Engineer: The target is the CRISPR-associated endoribonuclease Cas2 from the Patescibacteria group, possibly just one domain of it, and the binder is a 69-residue minibinder.

Target sequence: MALGLAAHSPRRRRRVFKNIPLEFNKIDRRVLQRIIREFHRDRLVDFKEDGDNGVRIILTEQGVKKALRYNIDAIFIEEPKKWDGKWRIVVFDIPEKMKKAREALRDKLRKLGFYQLQKSVFVFPFACHDEINFIVEFFELRSNVRIMTVLDITNEAELKLHFGLS

Starting binder: QITVEIVAIAPDNPLIFKAILEFMKELAILLLKNGFNVKLRLEVKNEEYKEKYEAQFEEVKKEVEEAAQ

Modelled complex:
């Protein structure tokens, strides 16, 4: 409620809401403005007036990606009933200037259950392209990370033992 | 009574779409509790996902309608 009041240089901010219909009562208008401000400030939504009777709120992909910060730790890779016999390898070359993102990616891959073959090479037996693409995009590392599906890999017996595969 | 239409534009990534739907549901329920009418709309451009995405969207609509009663 008080966020709009705390931004009391209100002359600059009232133009953000100038298209909200005047038929709103004061309480409804203040509540809607607070909700819109939270989402718009974080770039989660765009607004459009929809005539005299309403407001349209558009949930954008960019805004939702930022809101996914709360859900990034909940991502997990579903184990299939039957292994397809293929390996998924995540390989990356991330420069030192982005070392915080590089270590975050390593930590996330370990938490997801990837086996680390080398500093920047991780292997997993189950389909995970959507999960990895999401994580890579979240960290803004798309140009530095590749995921591959391979039919076999040397020393496969060690990997099968590690993942409990037959 | 003021009507708020919440529009979700479906991305090609199913995990992002699931997050969009959860966010849409939470926003809709908050608006309903504050006395607004709410309409929900989904735009799916990629026909490959359309049937699956629309089915998930209909479940969210039912949940929001139940919360509104």

Where does the binder sit?

Analyst: Its first strand pairs with the target strand from Val55 to Leu59, and its first helix covers nearby hydrophobic target residues, including Phe39, Val64 and Leu68. All structures and binding outcomes here are computed, not measured.

Engineer: The first round is Gln1→Ser, in a binder loop with no lasting target contact. Does it improve binding, or is it a liability?

Analyst: Neither; the prediction is neutral. Serine only grazes target Asn53, and the starting design remains the running best.

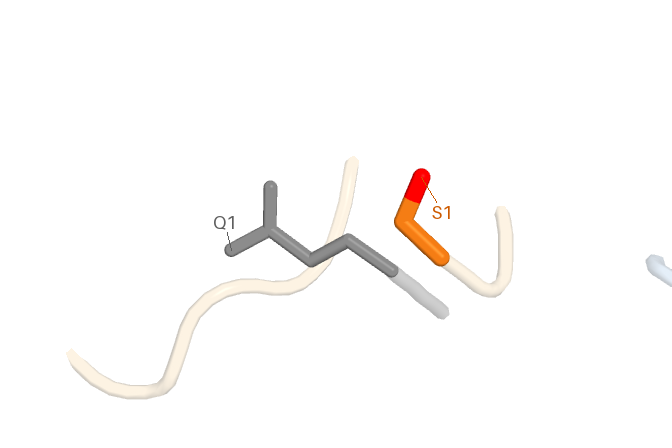
Gln1→Ser, with no target residue near enough to draw; close-ups show old side chains in gray, new ones in orange and target residues in blue. Each close-up shows one of several predicted models, with close polar atoms joined by dashes; the text goes by what most predictions agree on, which may be fewer bonds.

Engineer: Ile20, in the binder's first helix, rests against target Val64. Would Ile20→Val make a stronger or weaker binder?

Analyst: Neither; predicted binding is comparable. The smaller valine still reaches Val64. The pose shifts, trading some strand packing for helix contacts, which may cancel out.

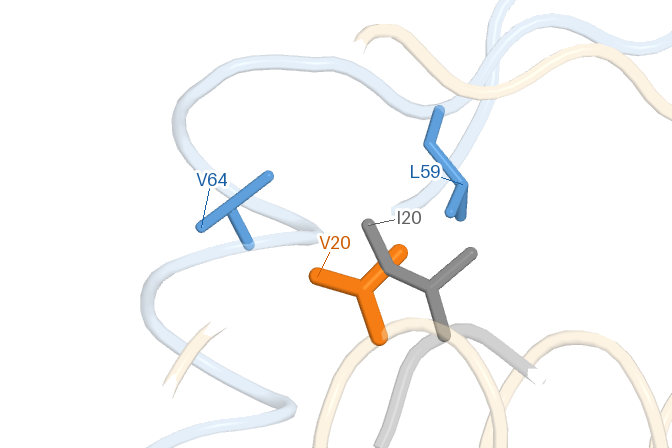
Ile20→Val beside target Leu59 and Val64.

Engineer: Say what Ile20→Leu/Lys62→Arg does to the interaction. Ile20 meets target Val64, while Lys62, in the binder's second helix, has no regular contact.

Analyst: Nothing notable; the modelled interaction holds. Leucine touches target Leu59 as well as Val64, but binder Phe23 loses Leu59. The arginine finds no steady partner.

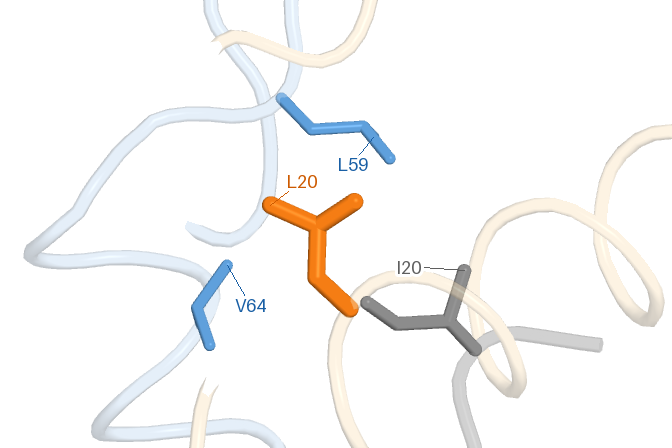
Ile20→Leu beside target Leu59 and Val64.

Engineer: Binder Leu27, in the first helix, lies against target Ile57. Is Leu27→Tyr an improvement or a liability?

Analyst: It's predicted to be neutral. The tyrosine lies against target Phe39 instead, apparently exchanging one hydrophobic contact for another of similar worth.

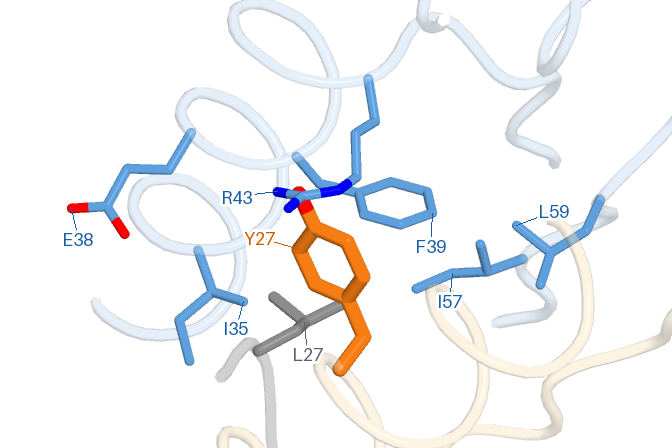
Leu27→Tyr among target residues including Phe39, Ile57 and Leu59.

Engineer: Thr3, in the binder's opening loop, makes backbone hydrogen bonds with target Asn53 and Val55. Stronger or weaker with Thr3→Asp?

Analyst: Comparable, by the prediction. Aspartate keeps only the Val55 bond. The pose shifts, and new contacts with target Asp130 and Ile35 may compensate.

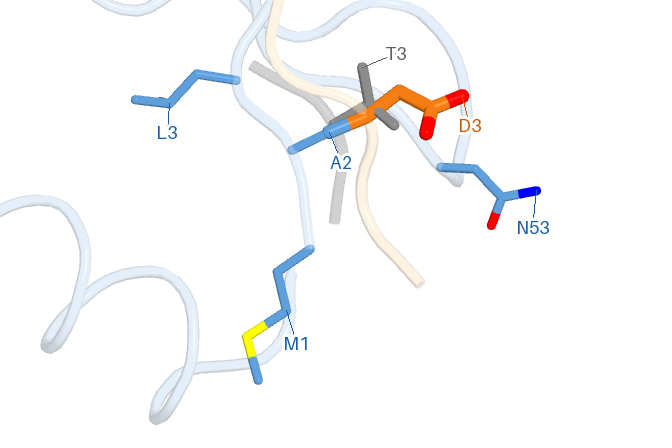
Thr3→Asp near target Met1, Ala2, Leu3 and Asn53.

Engineer: Binder Val7 pairs through its backbone with target Ile57 and Leu59, and touches Arg56 and Ile58. What does Val7→Gln do?

Analyst: The computed interaction holds. Glutamine gives up Ile58 but keeps Arg56 and the backbone bonds, which probably matter more here than the side chain.

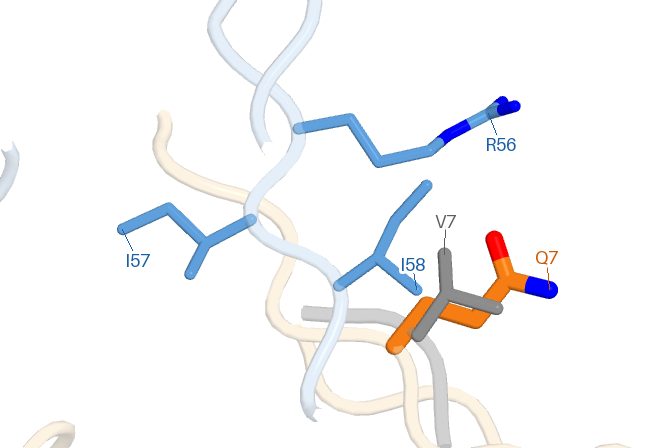
Val7→Gln beside target Arg56, Ile57 and Ile58.

Engineer: Arg41, on the binder's second strand, sits near another positive charge, target Arg56. Does Arg41→Trp help or hurt?

Analyst: Neither, in the prediction. Tryptophan removes the like-charge pairing but makes no lasting contact, so that repulsion seems to cost little. The starting design is still the running best.

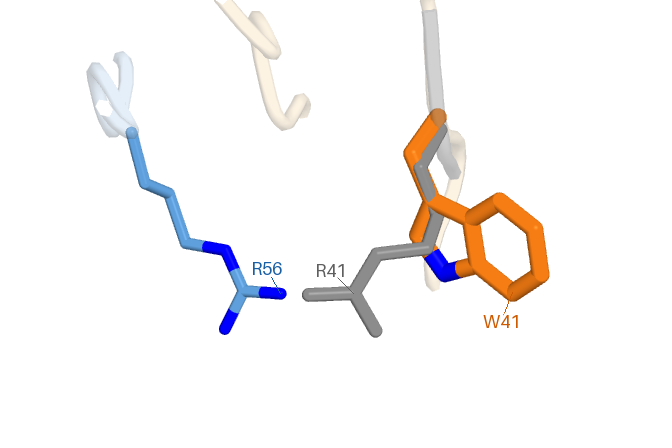
Arg41→Trp near target Arg56.

Engineer: With Ile20→Met, replacing the binder isoleucine against target Val64, would you call the result stronger or weaker?

Analyst: Stronger, as predicted, and it becomes the running best. Methionine spans target Leu59, Thr60 and Val64. Its long, flexible chain probably fills this junction of strand and helix better than branched isoleucine, valine or leucine, none of which reaches Thr60.

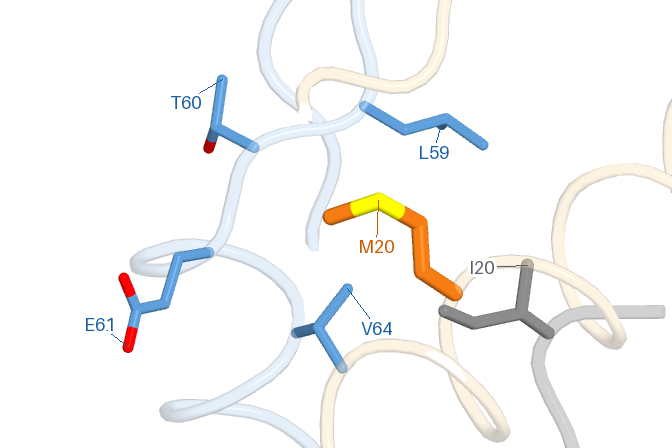
Ile20→Met beside target Leu59, Thr60, Glu61 and Val64.

Engineer: Say what Val7→Tyr/Met24→Ile does. Binder Val7 pairs with the target strand and touches Arg56 and Ile58; Met24, in the first helix, just brushes target Leu59.

Analyst: It loosens the predicted interaction, so both edits are dropped. Tyrosine keeps valine's contacts and isoleucine settles against Leu59, but binder Val4 and Ile9 lose target Val55 and Ile58. Disturbed strand packing may be the cause, though neither edit can be singled out.

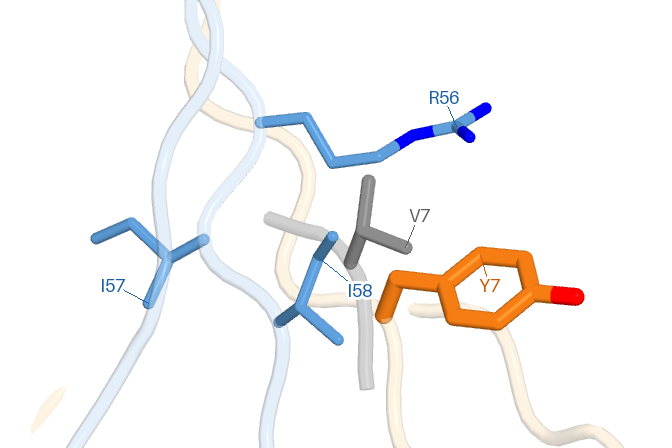
Val7→Tyr beside target Arg56, Ile57 and Ile58.

Engineer: Binder Glu5 has backbone bonds to target Val55 and Ile57, plus a salt bridge to Arg56. Does Glu5→Asp improve binding, or is it a liability?

Analyst: Neither; it's computed as neutral. The shorter aspartate touches Arg56 without the salt bridge and sits near the like charge of target Asp50. The backbone bonds survive, which may be enough.

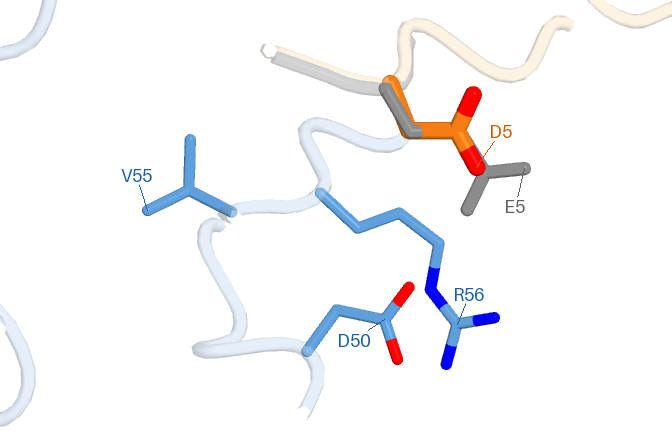
Glu5→Asp beside target Asp50, Val55 and Arg56.

Engineer: Binder Thr3 now has a backbone bond to target Val55, and Met20 covers Leu59, Thr60 and Val64. Is Thr3→Asn/Met20→Ile stronger or weaker?

Analyst: Predicted weaker, so Met20 stays. Asparagine adds a backbone bond to target Asn53, but isoleucine loses Thr60 and the pose shifts. Undoing the earlier methionine gain is the likely cause, although asparagine's share is unknown.

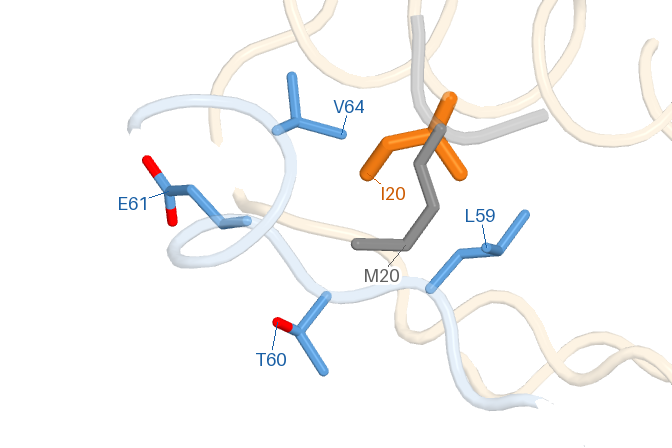
Met20→Ile beside target Leu59, Thr60, Glu61 and Val64.

Engineer: Glu22, in the binder's first helix, has no persistent target contact. What does Glu22→Gln do to the interaction?

Analyst: Nothing notable is predicted. Glutamine has no partner either, so the charge here appears unimportant.

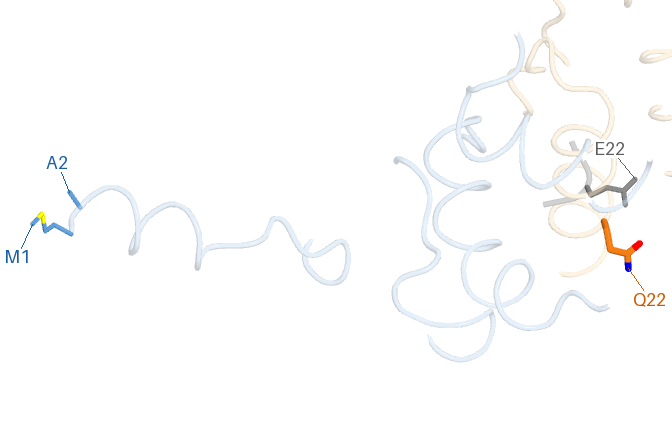
Glu22→Gln near target Met1 and Ala2.

Engineer: Phe36, in a binder loop, sits against target Val31, Leu32 and Ile35. Would Phe36→Lys be a gain or a liability?

Analyst: Neither; predicted binding is about level. Lysine leaves that hydrophobic patch and only skims target Ile27. The contacts don't clearly explain why this is tolerated. The running best still carries only Ile20→Met.

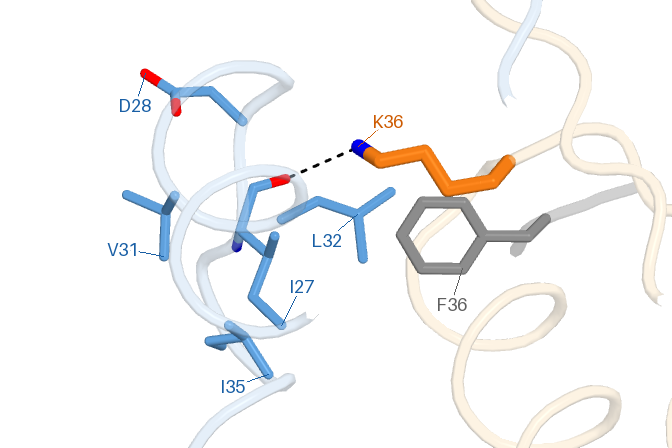
Phe36→Lys near target Ile27, Asp28, Val31, Leu32 and Ile35.

Engineer: Neither Gln1 nor Pro14, at the start of the binder's first helix, holds a steady target contact. Would Gln1→Ser/Pro14→Gly give a stronger or weaker binder?

Analyst: Far stronger in the prediction, and both edits enter the running best. Ser1 remains unengaged, while Gly14's backbone hydrogen-bonds to target Asp130. Binder Asn13 also bonds to Asp130's backbone, and Leu15 trades target Glu137 and Phe138 for Ile75. Serine alone was neutral earlier, which points to glycine. Unlike proline, it has a backbone NH to donate, and its small size probably allows a close approach.

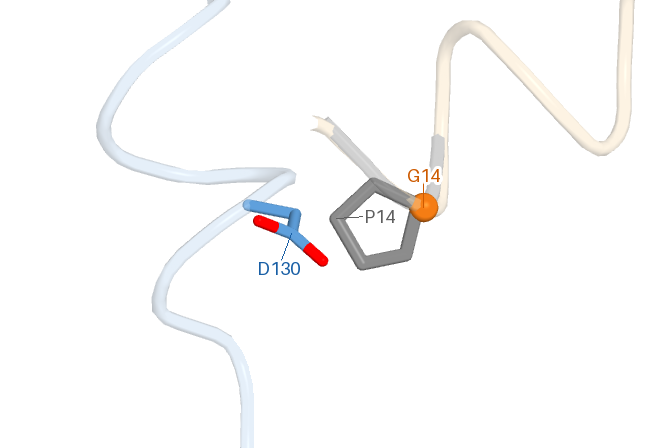
Pro14→Gly beside target Asp130, with the old binder laid onto the new pose.

Engineer: Say what Gly14→Glu/Asn34→Lys does. Binder Gly14 bonds to target Asp130, and Asn34, at the helix's other end, touches target Ile35.

Analyst: It greatly loosens the modelled interaction and isn't kept. The pose shifts, both Glu14 and binder Asn13 are left without Asp130, and lysine moves to target Ile27. A larger, negative side chain plausibly suits an aspartate neighbour poorly, but the lysine may contribute too.

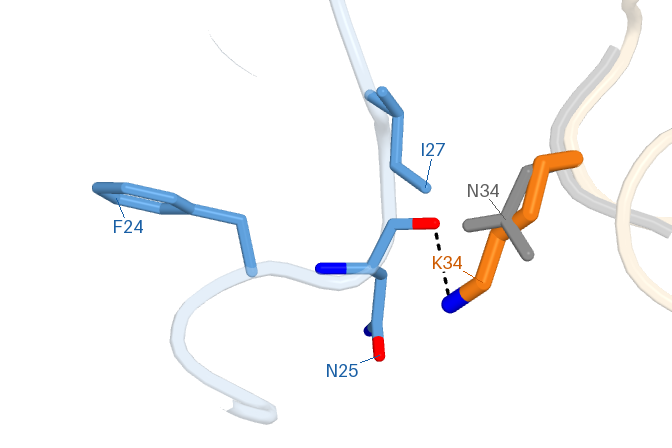
Asn34→Lys near target Phe24, Asn25 and Ile27, with the old binder laid onto the new pose.

Engineer: Does Glu5→Leu help or hurt, given the binder glutamate's salt bridge to target Arg56 and backbone bonds to Val55 and Ile57?

Analyst: Neither; the prediction is neutral. Leucine loses the salt bridge and keeps the backbone bonds. As with aspartate, this suggests the strand pairing matters more than the bridge.

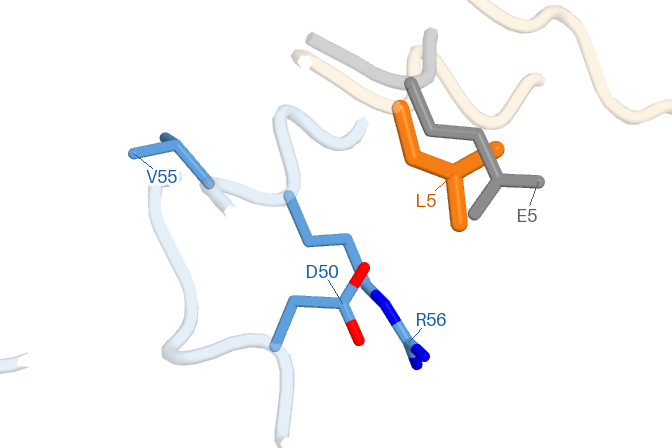
Glu5→Leu beside target Asp50, Val55 and Arg56.

Engineer: Leu30, in the binder's first helix, leans on target Ile35. Stronger or weaker with Leu30→Phe?

Analyst: Weaker, as computed, so leucine stays. Phenylalanine still meets Ile35, but binder Phe23 exchanges target Val64 and Ala67 for Leu59, and binder Val7 loses Ile58. The bulkier ring may change how the helix is seated.

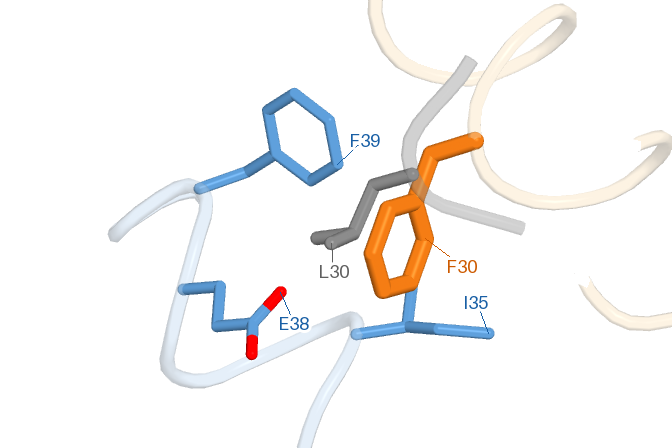
Leu30→Phe beside target Ile35, Glu38 and Phe39.

Engineer: In the running best, binder Thr3 only brushes target Gly54 and Val55. What does Thr3→Pro do to the interaction?

Analyst: It tightens the predicted interaction and joins the running best. Proline merely grazes Val55, so its own contacts don't explain the gain. Elsewhere, binder Leu27 gains target Phe47 and binder Phe36 gains target Phe24. Proline may stiffen the loop leading into the paired strand.

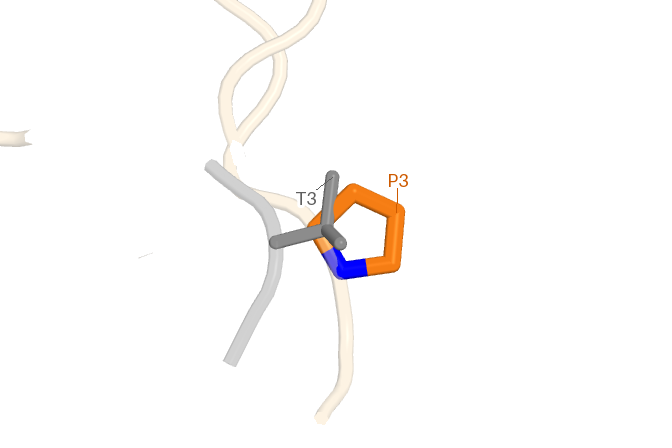
Thr3→Pro, with no target residue near enough to draw.

Engineer: Which design is best overall?

Analyst: The one carrying Gln1→Ser/Thr3→Pro/Pro14→Gly/Ile20→Met. It is predicted to bind far better than the start, and its modelled interface is confident.

Final binder: SIPVEIVAIAPDNGLIFKAMLEFMKELAILLLKNGFNVKLRLEVKNEEYKEKYEAQFEEVKKEVEEAAQ

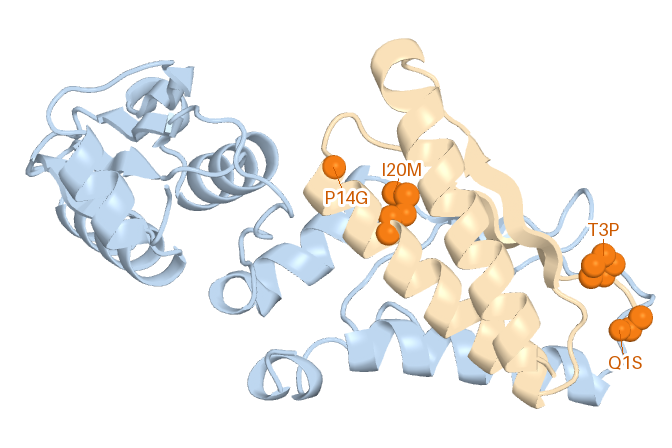
The final complex, with the target pale blue, the binder pale orange and side chains that differ from the start as orange spheres.

Engineer: So what does this target want from a binder?

Analyst: The predictions favor a strand whose backbone, at binder positions 5, 7 and 9, pairs with target Val55, Ile57 and Leu59. Position 5 tolerates quite different side chains, and proline is favored in the loop at 3.

Alongside, they favor a helix with a hydrophobic face. Binder Leu15 and Ile16 meet target Phe134, flexible Met20 spans Leu59, Thr60 and Val64, Phe23 and Leu27 cover Phe39, and Leu30 rests on Ile35. At the helix's start they favor glycine at 14, which joins Asn13 in hydrogen-bonding to target Asp130. Binder Lys18 and Glu26 add salt bridges to target Glu78 and Arg43, though their worth is untested.

They disfavor proline at 14, branched substitutes for Met20 and phenylalanine at 30. The pairs Gly14→Glu/Asn34→Lys and Val7→Tyr/Met24→Ile are also best avoided, while the substitutions tried at binder positions 1, 22, 36 and 41 make little predicted difference.